Fitting a nanobody to a bacterial STAS domain

The surface this nanobody covers consists of an exposed strand, the loop that follows it and the neighboring helices of a bacterial STAS domain-containing protein. Basic side chains cluster around the strand, while the helices offer aromatic, aliphatic and acidic ones. Every complex we discuss is a computer model, and every binding outcome is a prediction drawn from those models, with nothing measured.

The target sequence: MNIQLRSSAKGYRLSLAGEIGYAQVNELYQVAQQIAENPKPTTIEWENLHAIHYAGVQVLMALGKSLQNHNLPLRYKEPAPDLYAQLERYGLWQAMIES

The starting nanobody: QVQLQESGGGLVQAGGSLTLSCAVSGLTLSTLLMGWFRQAPGKEREFVAAISEGGRATYYTDSVKGRFTISRDNAKNTVFLQMNSLKPEDTAVYYCAAQDDDDNVLTRYPADYDYWGQGTQVTVSS

Co-folded model of the target and the binder:
């Protein structure tokens, strides 16, 4: 289970685990579309995510922008060390948090 | 009772440096996600920087990236904001903020921070 969406009292919790490679990007996109269709504050839980393809990062950034247009936040829990290093090396961490 | 107390503000010339400190009491710093915000006269409070409870992840607003560094010293229960290459636009009251340790998220939104300090004035002259 690499991608799991659930509702909570504070909005959506989107759990990402394992690896979001190119093969998983379409599933992530479909979940992002579900969120965009009924937008709520959304928290990304990725403490168990070890790697994410750039296309998956683009999906998350697009989701953040979509929620921002509704004045709703996209929030991130702290990423695992390996994922944080990947995102920072490619200059993606700052861009994702800002979107 | 959680308390945040900022210090280290002052008057500095453009291009200069300051280090702000935020002393935390009432909770153990290592369990808190911490942030710095600032408010210039006549403007809304704006996000400056945040640091995760583990200290591993940081986040900065674009206008300060590369010039400011947030850090933490858990042994001193203190968070720091090192401000280099200061510009007149950095003039503001700087606030330290902390989240409840129940749902720490890296965020620029003031509403996600539960505890606030009283602020320290930073004035950058041209």
């Amino acid at each position: 289970m690499n991608i799991q969406l659930r509702s909570s009292a504070k909005g959506y919790r989107l759990s990402l685990a394992g690896e979001i490679g190119y093969a998983q990007v379409n599933e992530l996109y479909q979940v992002a579309q579900q969120i965009a269709e009924n937008p709520k504050p959304t928290t990304i839980e990725w403490e168990n995510l070890h790697a994410i393809h750039y296309a998956g990062v683009q999906v998350l950034m697009a989701l953040g922008k979509s929620l921002q247009n509704h004045n709703l936040p996209l929030r991130y829990k702290e990423p695992a060390p390996d994922l944080y290093a990947q995102l920072e090396r490619y200059g993606l961490w700052q861009a994702m948090i800002e979107s | 009772q959680v308390q945040l107390q900022e210090s280290g503000g002052g008057l500095v010339q453009a291009g200069g440096s300051l280090t702000l400190s935020c002393a935390v009491s009432g909770l153990t710093l290592s369990t808190l996600l911490m942030g710095w915000f600032r408010q210039a006269p006549g403007k809304e409070r704006e996000f400056v920087a945040a640091i995760s409870e583990g200290g591993r992840a940081t986040y900065y607003t674009d206008s300060v990236k590369g010039r400011f560094t947030i850090s933490r010293d858990n042994a001193k229960n203190t968070v720091f904001l090192q401000m280099n290459s200061l510009k007149p636009e950095d003039t503001a009251v700087y606030y330290c903020a902390a989240q409840d340790d129940d749902d720490n998220v890296l965020t620029r939104y003031p509403a996600d921070y539960d505890y606030w300090g009283q602020g320290t004035q930073v004035t950058v002259s041209s």

Residues are numbered sequentially along each chain, without an antibody numbering scheme. The binder's CDR3 loop lies along the target strand at R75, Y76 and K77. Its CDR2 loop meets target E78, Y84 and W93, and nearby framework residues reach toward target Q94 and E98. Each candidate carries replacements in the binder and is compared with the parent sequence, meaning the best design up to that point.

We begin with L106F in CDR3, which is predicted to strengthen binding greatly. The leucine makes a backbone-to-backbone hydrogen bond with target Y76 and rests against target W93. Phenylalanine keeps both and also reaches target E78, while binder N104 gains a backbone hydrogen bond to target K77. The broader ring probably fills this space better and steadies the loop. F106 enters the parent sequence.

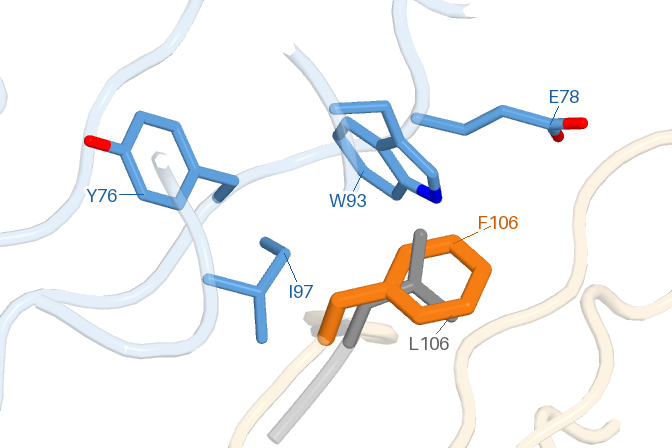
L106F beside target Y76, E78, W93 and I97, with the old side chain in gray, the new one in orange and target residues in blue. Dashes in these pictures mark polar contacts in a single prediction; only those that persist from model to model count as bonds in the text.

The next candidate pairs S52D in CDR2 with F106L, and is predicted to weaken binding severely. No reliable bound arrangement emerges, so we have no new contacts to read. Aspartate would put a negative charge where serine hydrogen-bonds to target E78, and leucine gives up the ring just gained. Either could contribute, and neither is kept.

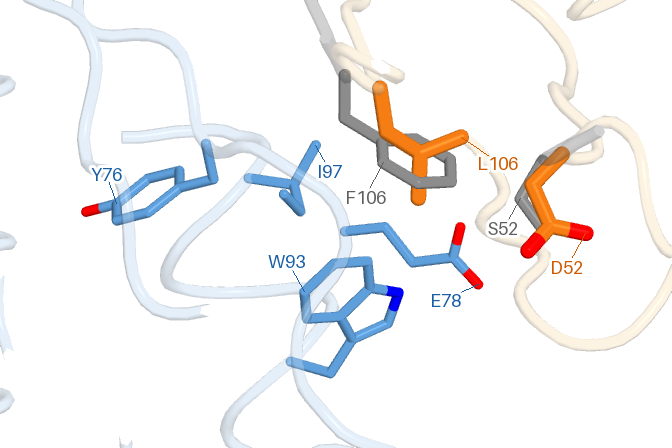
S52D and F106L, shown with target Y76, E78, W93 and I97.

With R108W in CDR3, the prediction is weaker binding. Arginine lies against target E98 and hydrogen-bonds to its backbone, whereas tryptophan only grazes target Q68 and I97. The rigid ring seems a poor substitute for a flexible, positive side chain beside a glutamate, and arginine stays.

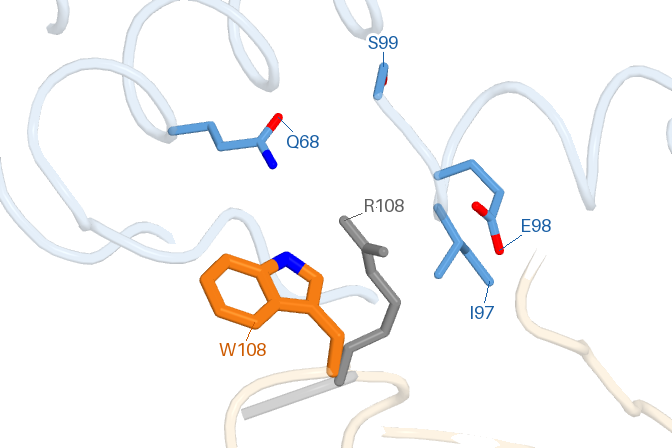
R108W among target Q68, I97, E98 and S99.

Together, A57V in CDR2 and Y109F in CDR3 are predicted to strengthen binding. Valine keeps the alanine's contacts with target E78 and Y84 and adds P79 and W93. Phenylalanine extends the tyrosine's contact with target P73 to N71 and L72, and binder R108 now touches target I97. Both replacements make their sites more hydrophobic, but we cannot divide the credit. Both join the parent sequence.

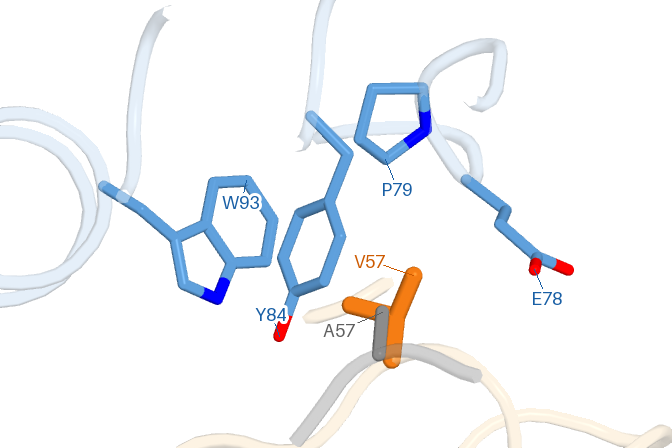
A57V with target E78, P79, Y84 and W93.

V105I, in CDR3, is predicted to weaken binding sharply. Valine sits along target R75, Y76 and K77; isoleucine loses Y76 and touches T43 instead. Binder D103 also loses its salt bridges to target R13 and K77, and binder N104 its backbone bond to K77. One extra carbon may be enough to shift this stretch of loop, so we keep valine.

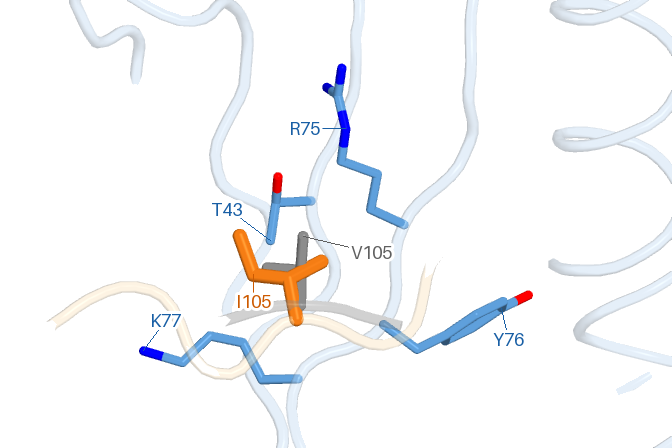
V105I next to target T43, R75, Y76 and K77.

Further along CDR3, D112Y also brings a large predicted weakening. Aspartate forms a salt bridge with target R75. Tyrosine lies against R75 and P73 but cannot pair with the charge, and the links from binder D103 and N104 to target K77 rearrange or disappear. The added surface apparently does not repay the lost ion pair, and D112 remains.

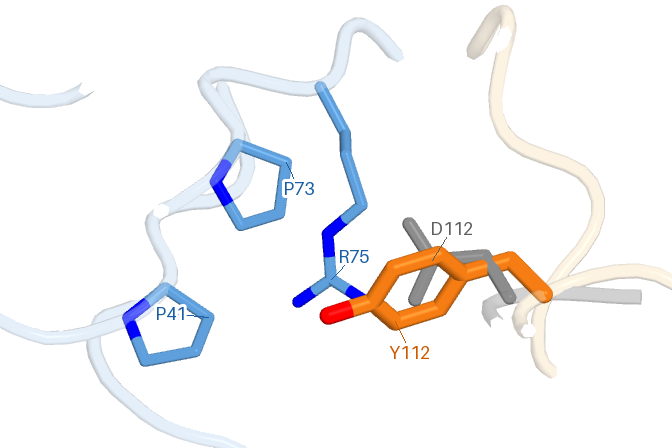
D112Y near target P41, P73 and R75.

Back in CDR2, S52H is predicted to leave binding about the same. Histidine still touches target E78, though without the serine's hydrogen bond. Binder F106 gains contact with target Y76 and I97, while binder R56 and Y59 lose some of theirs. These shifts may cancel, and the serine's bond looks dispensable here. With no clear gain, the parent sequence stands.

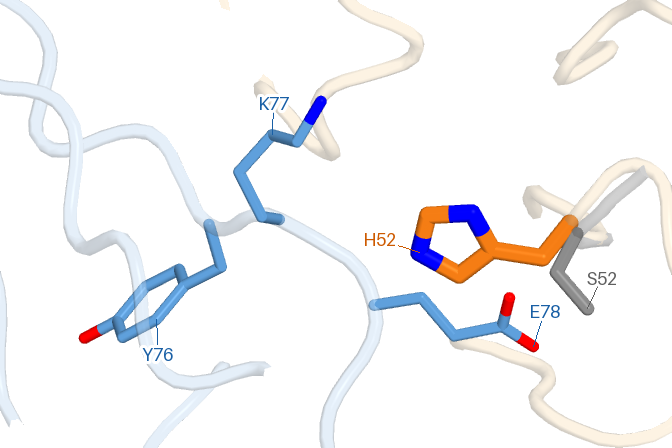
S52H alongside target Y76, K77 and E78.

Reversing a CDR3 charge with D103R is predicted to weaken binding. Aspartate forms salt bridges to target R13 and K77, whereas arginine manages only a backbone hydrogen bond to K77, and binder N104 loses its own. A positive side chain is probably unwelcome in this basic patch, and the replacement is dropped.

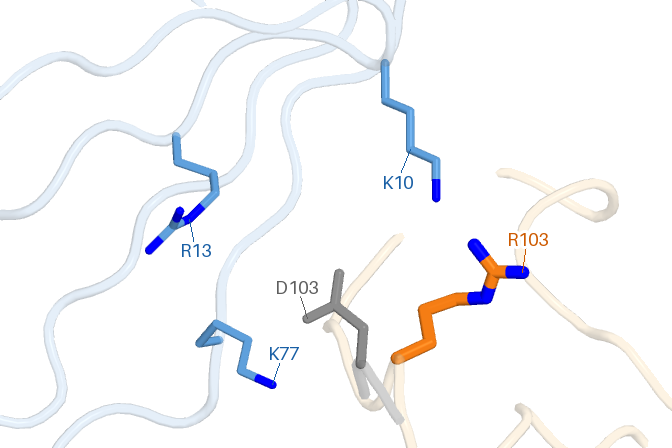
D103R with target K10, R13 and K77.

Now F106L is tried alone, and it is predicted to weaken binding substantially. Leucine retains the backbone bond to target Y76 and the contact with W93, but no longer reaches E78. Binder D103 and N104 also lose their bonds to target K77. This mirrors our opening candidate and suggests that the ring helps position its neighbors. Phenylalanine stays.

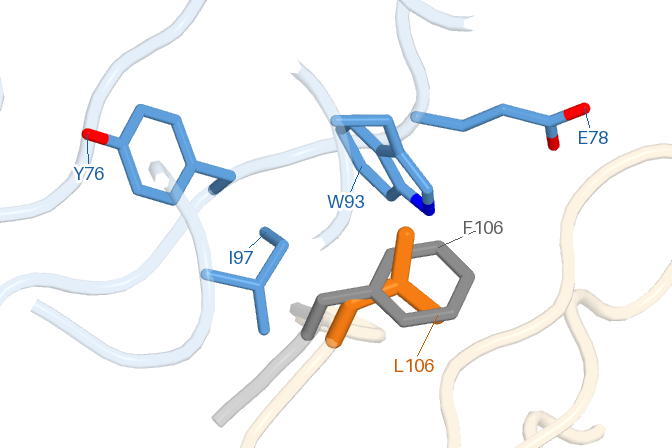
F106L in front of target Y76, E78, W93 and I97.

For S52F, the models predict much weaker binding. Phenylalanine exchanges the serine's hydrogen bond for contact with target K77 and W93 as well as E78. Meanwhile, binder R56 loses its salt bridge to E78 and its hydrogen bond to the backbone of target P79. Histidine spared those bonds, so their disruption is a likelier cause than the missing hydroxyl. We retain serine.

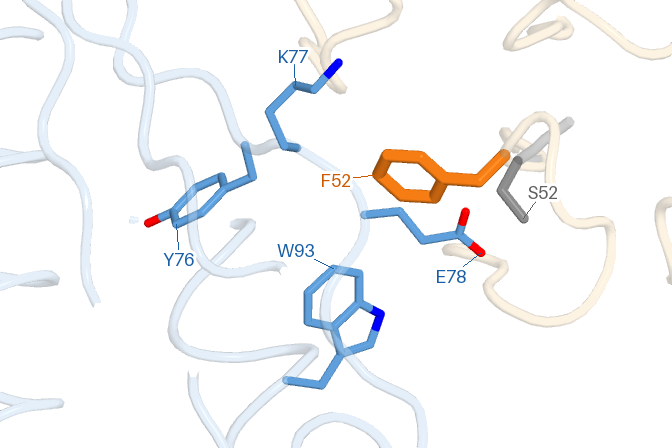
S52F surrounded by target Y76, K77, E78 and W93.

Combining S52K with V105T is predicted to weaken binding drastically. The modeling finds no dependable placement for this candidate. Lysine brings a long, charged chain to the serine's site by target E78, and threonine puts a hydroxyl where valine meets the target strand. We cannot tell which matters more, and both are discarded.

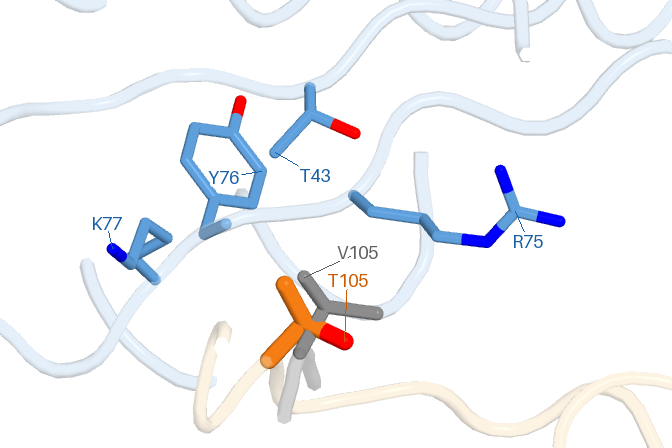
V105T with target T43, R75, Y76 and K77.

A large weakening of binding is predicted for V57P. Proline touches the same target residues as valine: E78, P79, Y84 and W93. The difference appears next door, where binder R56 abandons target E78 and P79 for Y84 and a salt bridge with E88. Proline's constrained backbone may redirect the loop, and valine is kept.

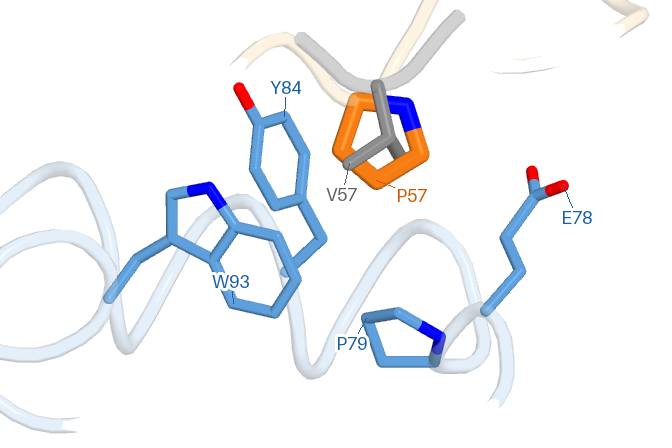
V57P against target E78, P79, Y84 and W93.

D103W is predicted to weaken binding considerably. Tryptophan leans on target K10 and R75 and makes a backbone hydrogen bond to K77, but the aspartate's salt bridges are gone, as is the backbone bond from binder N104. Together with the arginine result, this suggests that the site wants a negative charge. D103 stays.

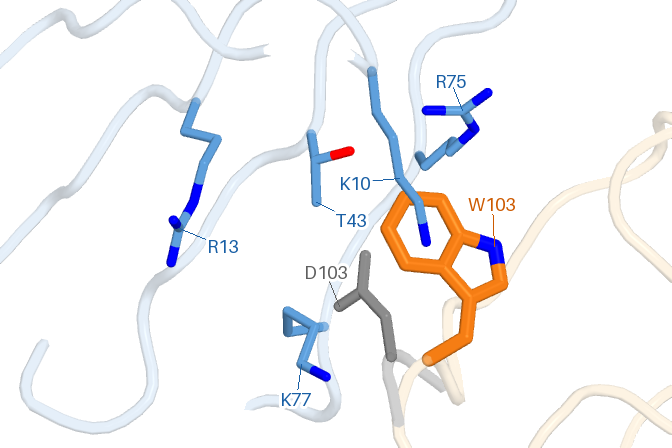
D103W amid target K10, R13, T43, R75 and K77.

The candidate carrying R108M is predicted to weaken binding. In the current parent sequence, arginine touches target I97 and E98 and forms a salt bridge with the latter. Methionine keeps only I97. A long, flexible chain seems insufficient without the charged tip, so arginine remains.

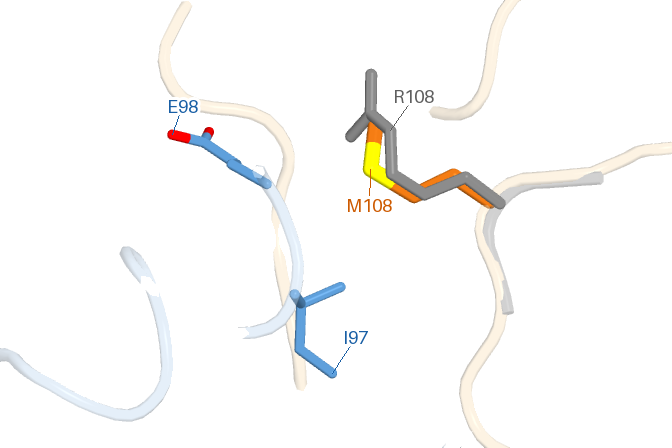
R108M beside target I97 and E98.

Making the CDR3 replacement N104V gives much weaker predicted binding. Asparagine's link to target K77 is a backbone hydrogen bond, yet valine loses it and scarcely reaches K77. Binder V57 also slips away from target P79. Asparagine may permit a loop shape that branched valine resists, although the contacts alone cannot show this. The parent sequence is unchanged.

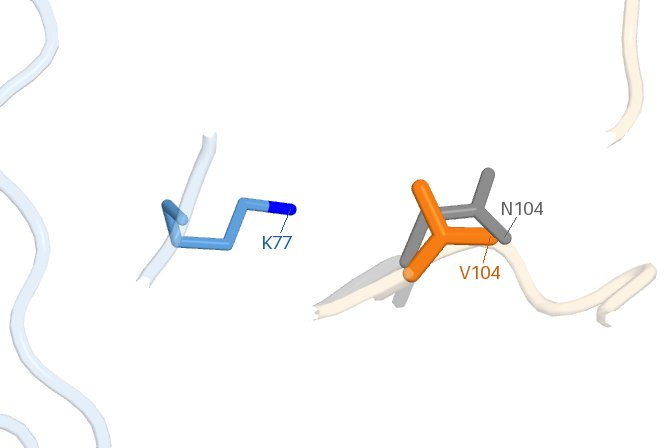
N104V near target K77.

In CDR2, Y59A is predicted to strengthen binding by a wide margin. Tyrosine touches target Q94, I97 and E98 and hydrogen-bonds to E98. Alanine touches W93 and I97, and binder T61 takes up a hydrogen bond to E98. Removing the ring may let this part of the nanobody settle closer to the target, a reminder that a side chain with good contacts can still be in the way. A59 enters the parent sequence.

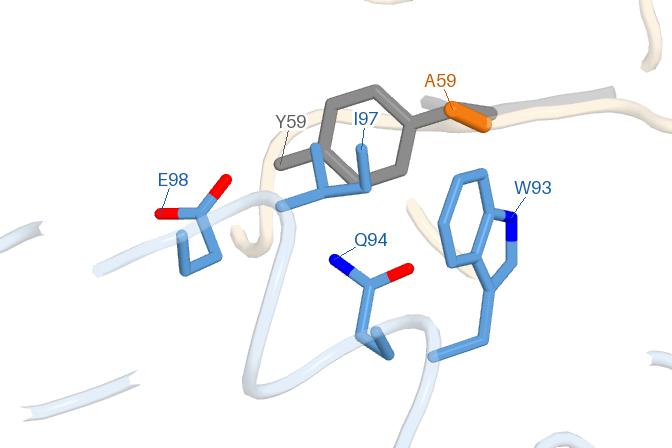
Y59A with target W93, Q94, I97 and E98.

N104I and R108F together are predicted to weaken binding heavily. Isoleucine, like valine, loses the backbone bond to target K77. Phenylalanine touches target I97 and E98 but cannot supply the arginine's salt bridge, and binder S52 loses hold of target E78. Both losses echo earlier candidates, though their shares here are unknown. Neither replacement is adopted.

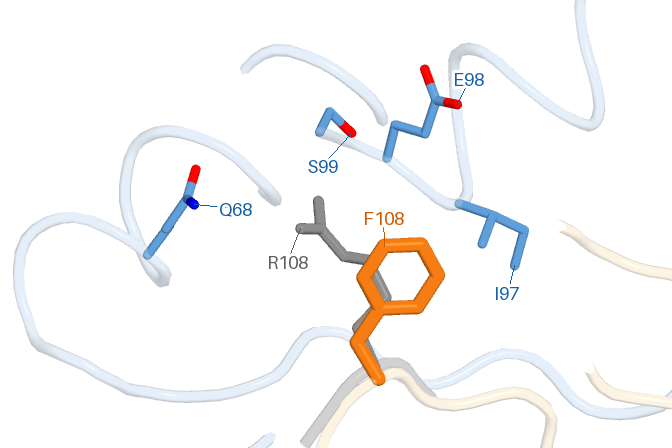
R108F among target Q68, I97, E98 and S99.

With V57M, predicted binding weakens markedly. Methionine keeps the valine's contacts with target E78, P79 and Y84 but misses W93. Binder S52 separates from E78, and binder N104 loses its bond to target K77. The longer chain probably fits this hollow less well than compact valine, which stays.

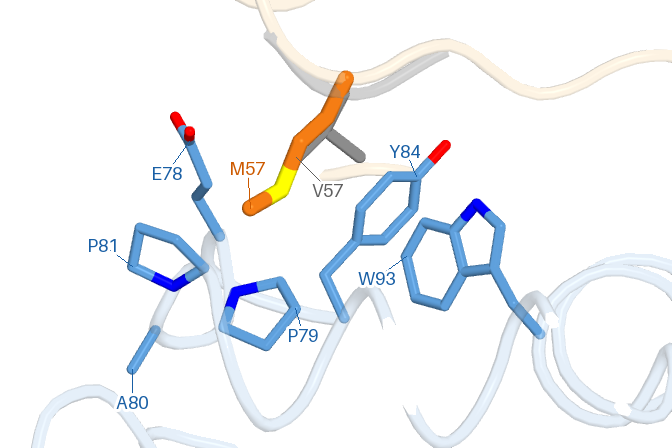
V57M with target E78, P79, A80, P81, Y84 and W93.

T107N, in CDR3, is predicted to weaken binding. Threonine only brushes target P73 and R75, and asparagine makes fuller contact with R75. However, binder N104 and V105 lose their links to target K77, and binder S52 loses its hydrogen bond to E78. Threonine may help shape the loop despite touching so little, and it is retained.

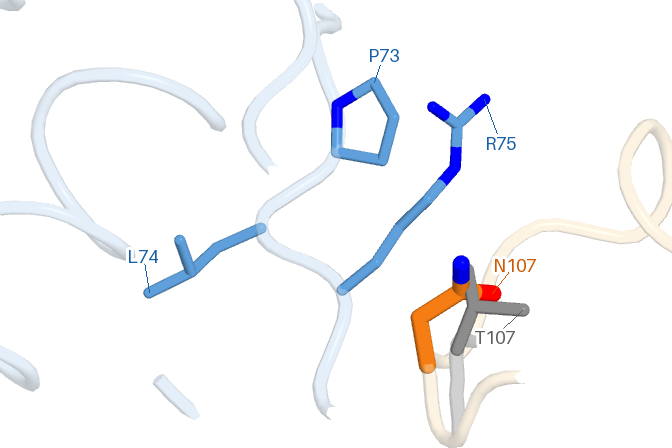
T107N next to target P73, L74 and R75.

The best design overall therefore carries A57V, Y59A, L106F and Y109F, and is predicted to bind far more strongly than the starting nanobody, with a confidently modeled interface.

Its sequence: QVQLQESGGGLVQAGGSLTLSCAVSGLTLSTLLMGWFRQAPGKEREFVAAISEGGRVTAYTDSVKGRFTISRDNAKNTVFLQMNSLKPEDTAVYYCAAQDDDDNVFTRFPADYDYWGQGTQVTVSS

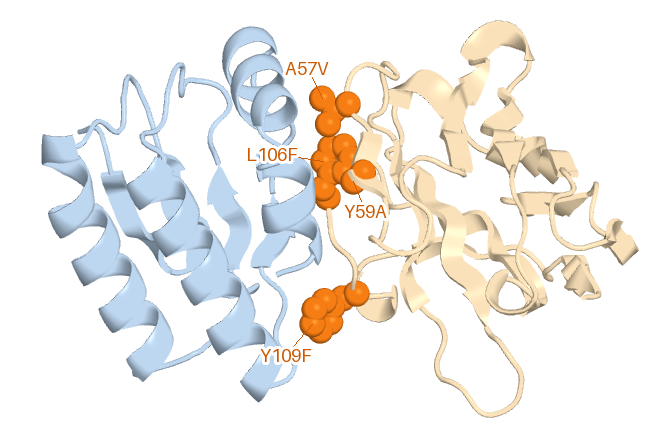
The whole final complex, with the target in pale blue, the binder in pale orange and the side chains that differ from the start as orange spheres.

So what does this target want? Along its strand, the predictions favor a closely fitted CDR3: valine at binder position 105, and phenylalanine at 106, with its backbone bonded to target Y76 and its ring against E78 and W93. Asparagine at 104 and threonine at 107 appear to support that arrangement. Around it, the models favor complementary charges, with binder D103 facing target R13 and K77, binder D112 facing target R75, and binder R108 facing target E98.

In CDR2, the predictions favor compact side chains: valine at 57 against target P79, Y84 and W93, and alanine at 59 by target W93 and I97. Position 52 takes serine or histidine, both of which leave binder R56 bonded to target E78 and P79. Phenylalanine at 109 is compatible with the target loop around P73, though its benefit is never separated from that of V57.

The changes to avoid, on these predictions, are trading a charge pair for hydrophobic bulk, lengthening the valines at 57 and 105, shrinking 106 to leucine, and placing phenylalanine at 52, proline at 57 or a branched hydrophobic residue at 104. Here, a new contact seldom appears to pay when it costs the neighboring residues their bonds to target K77 and E78.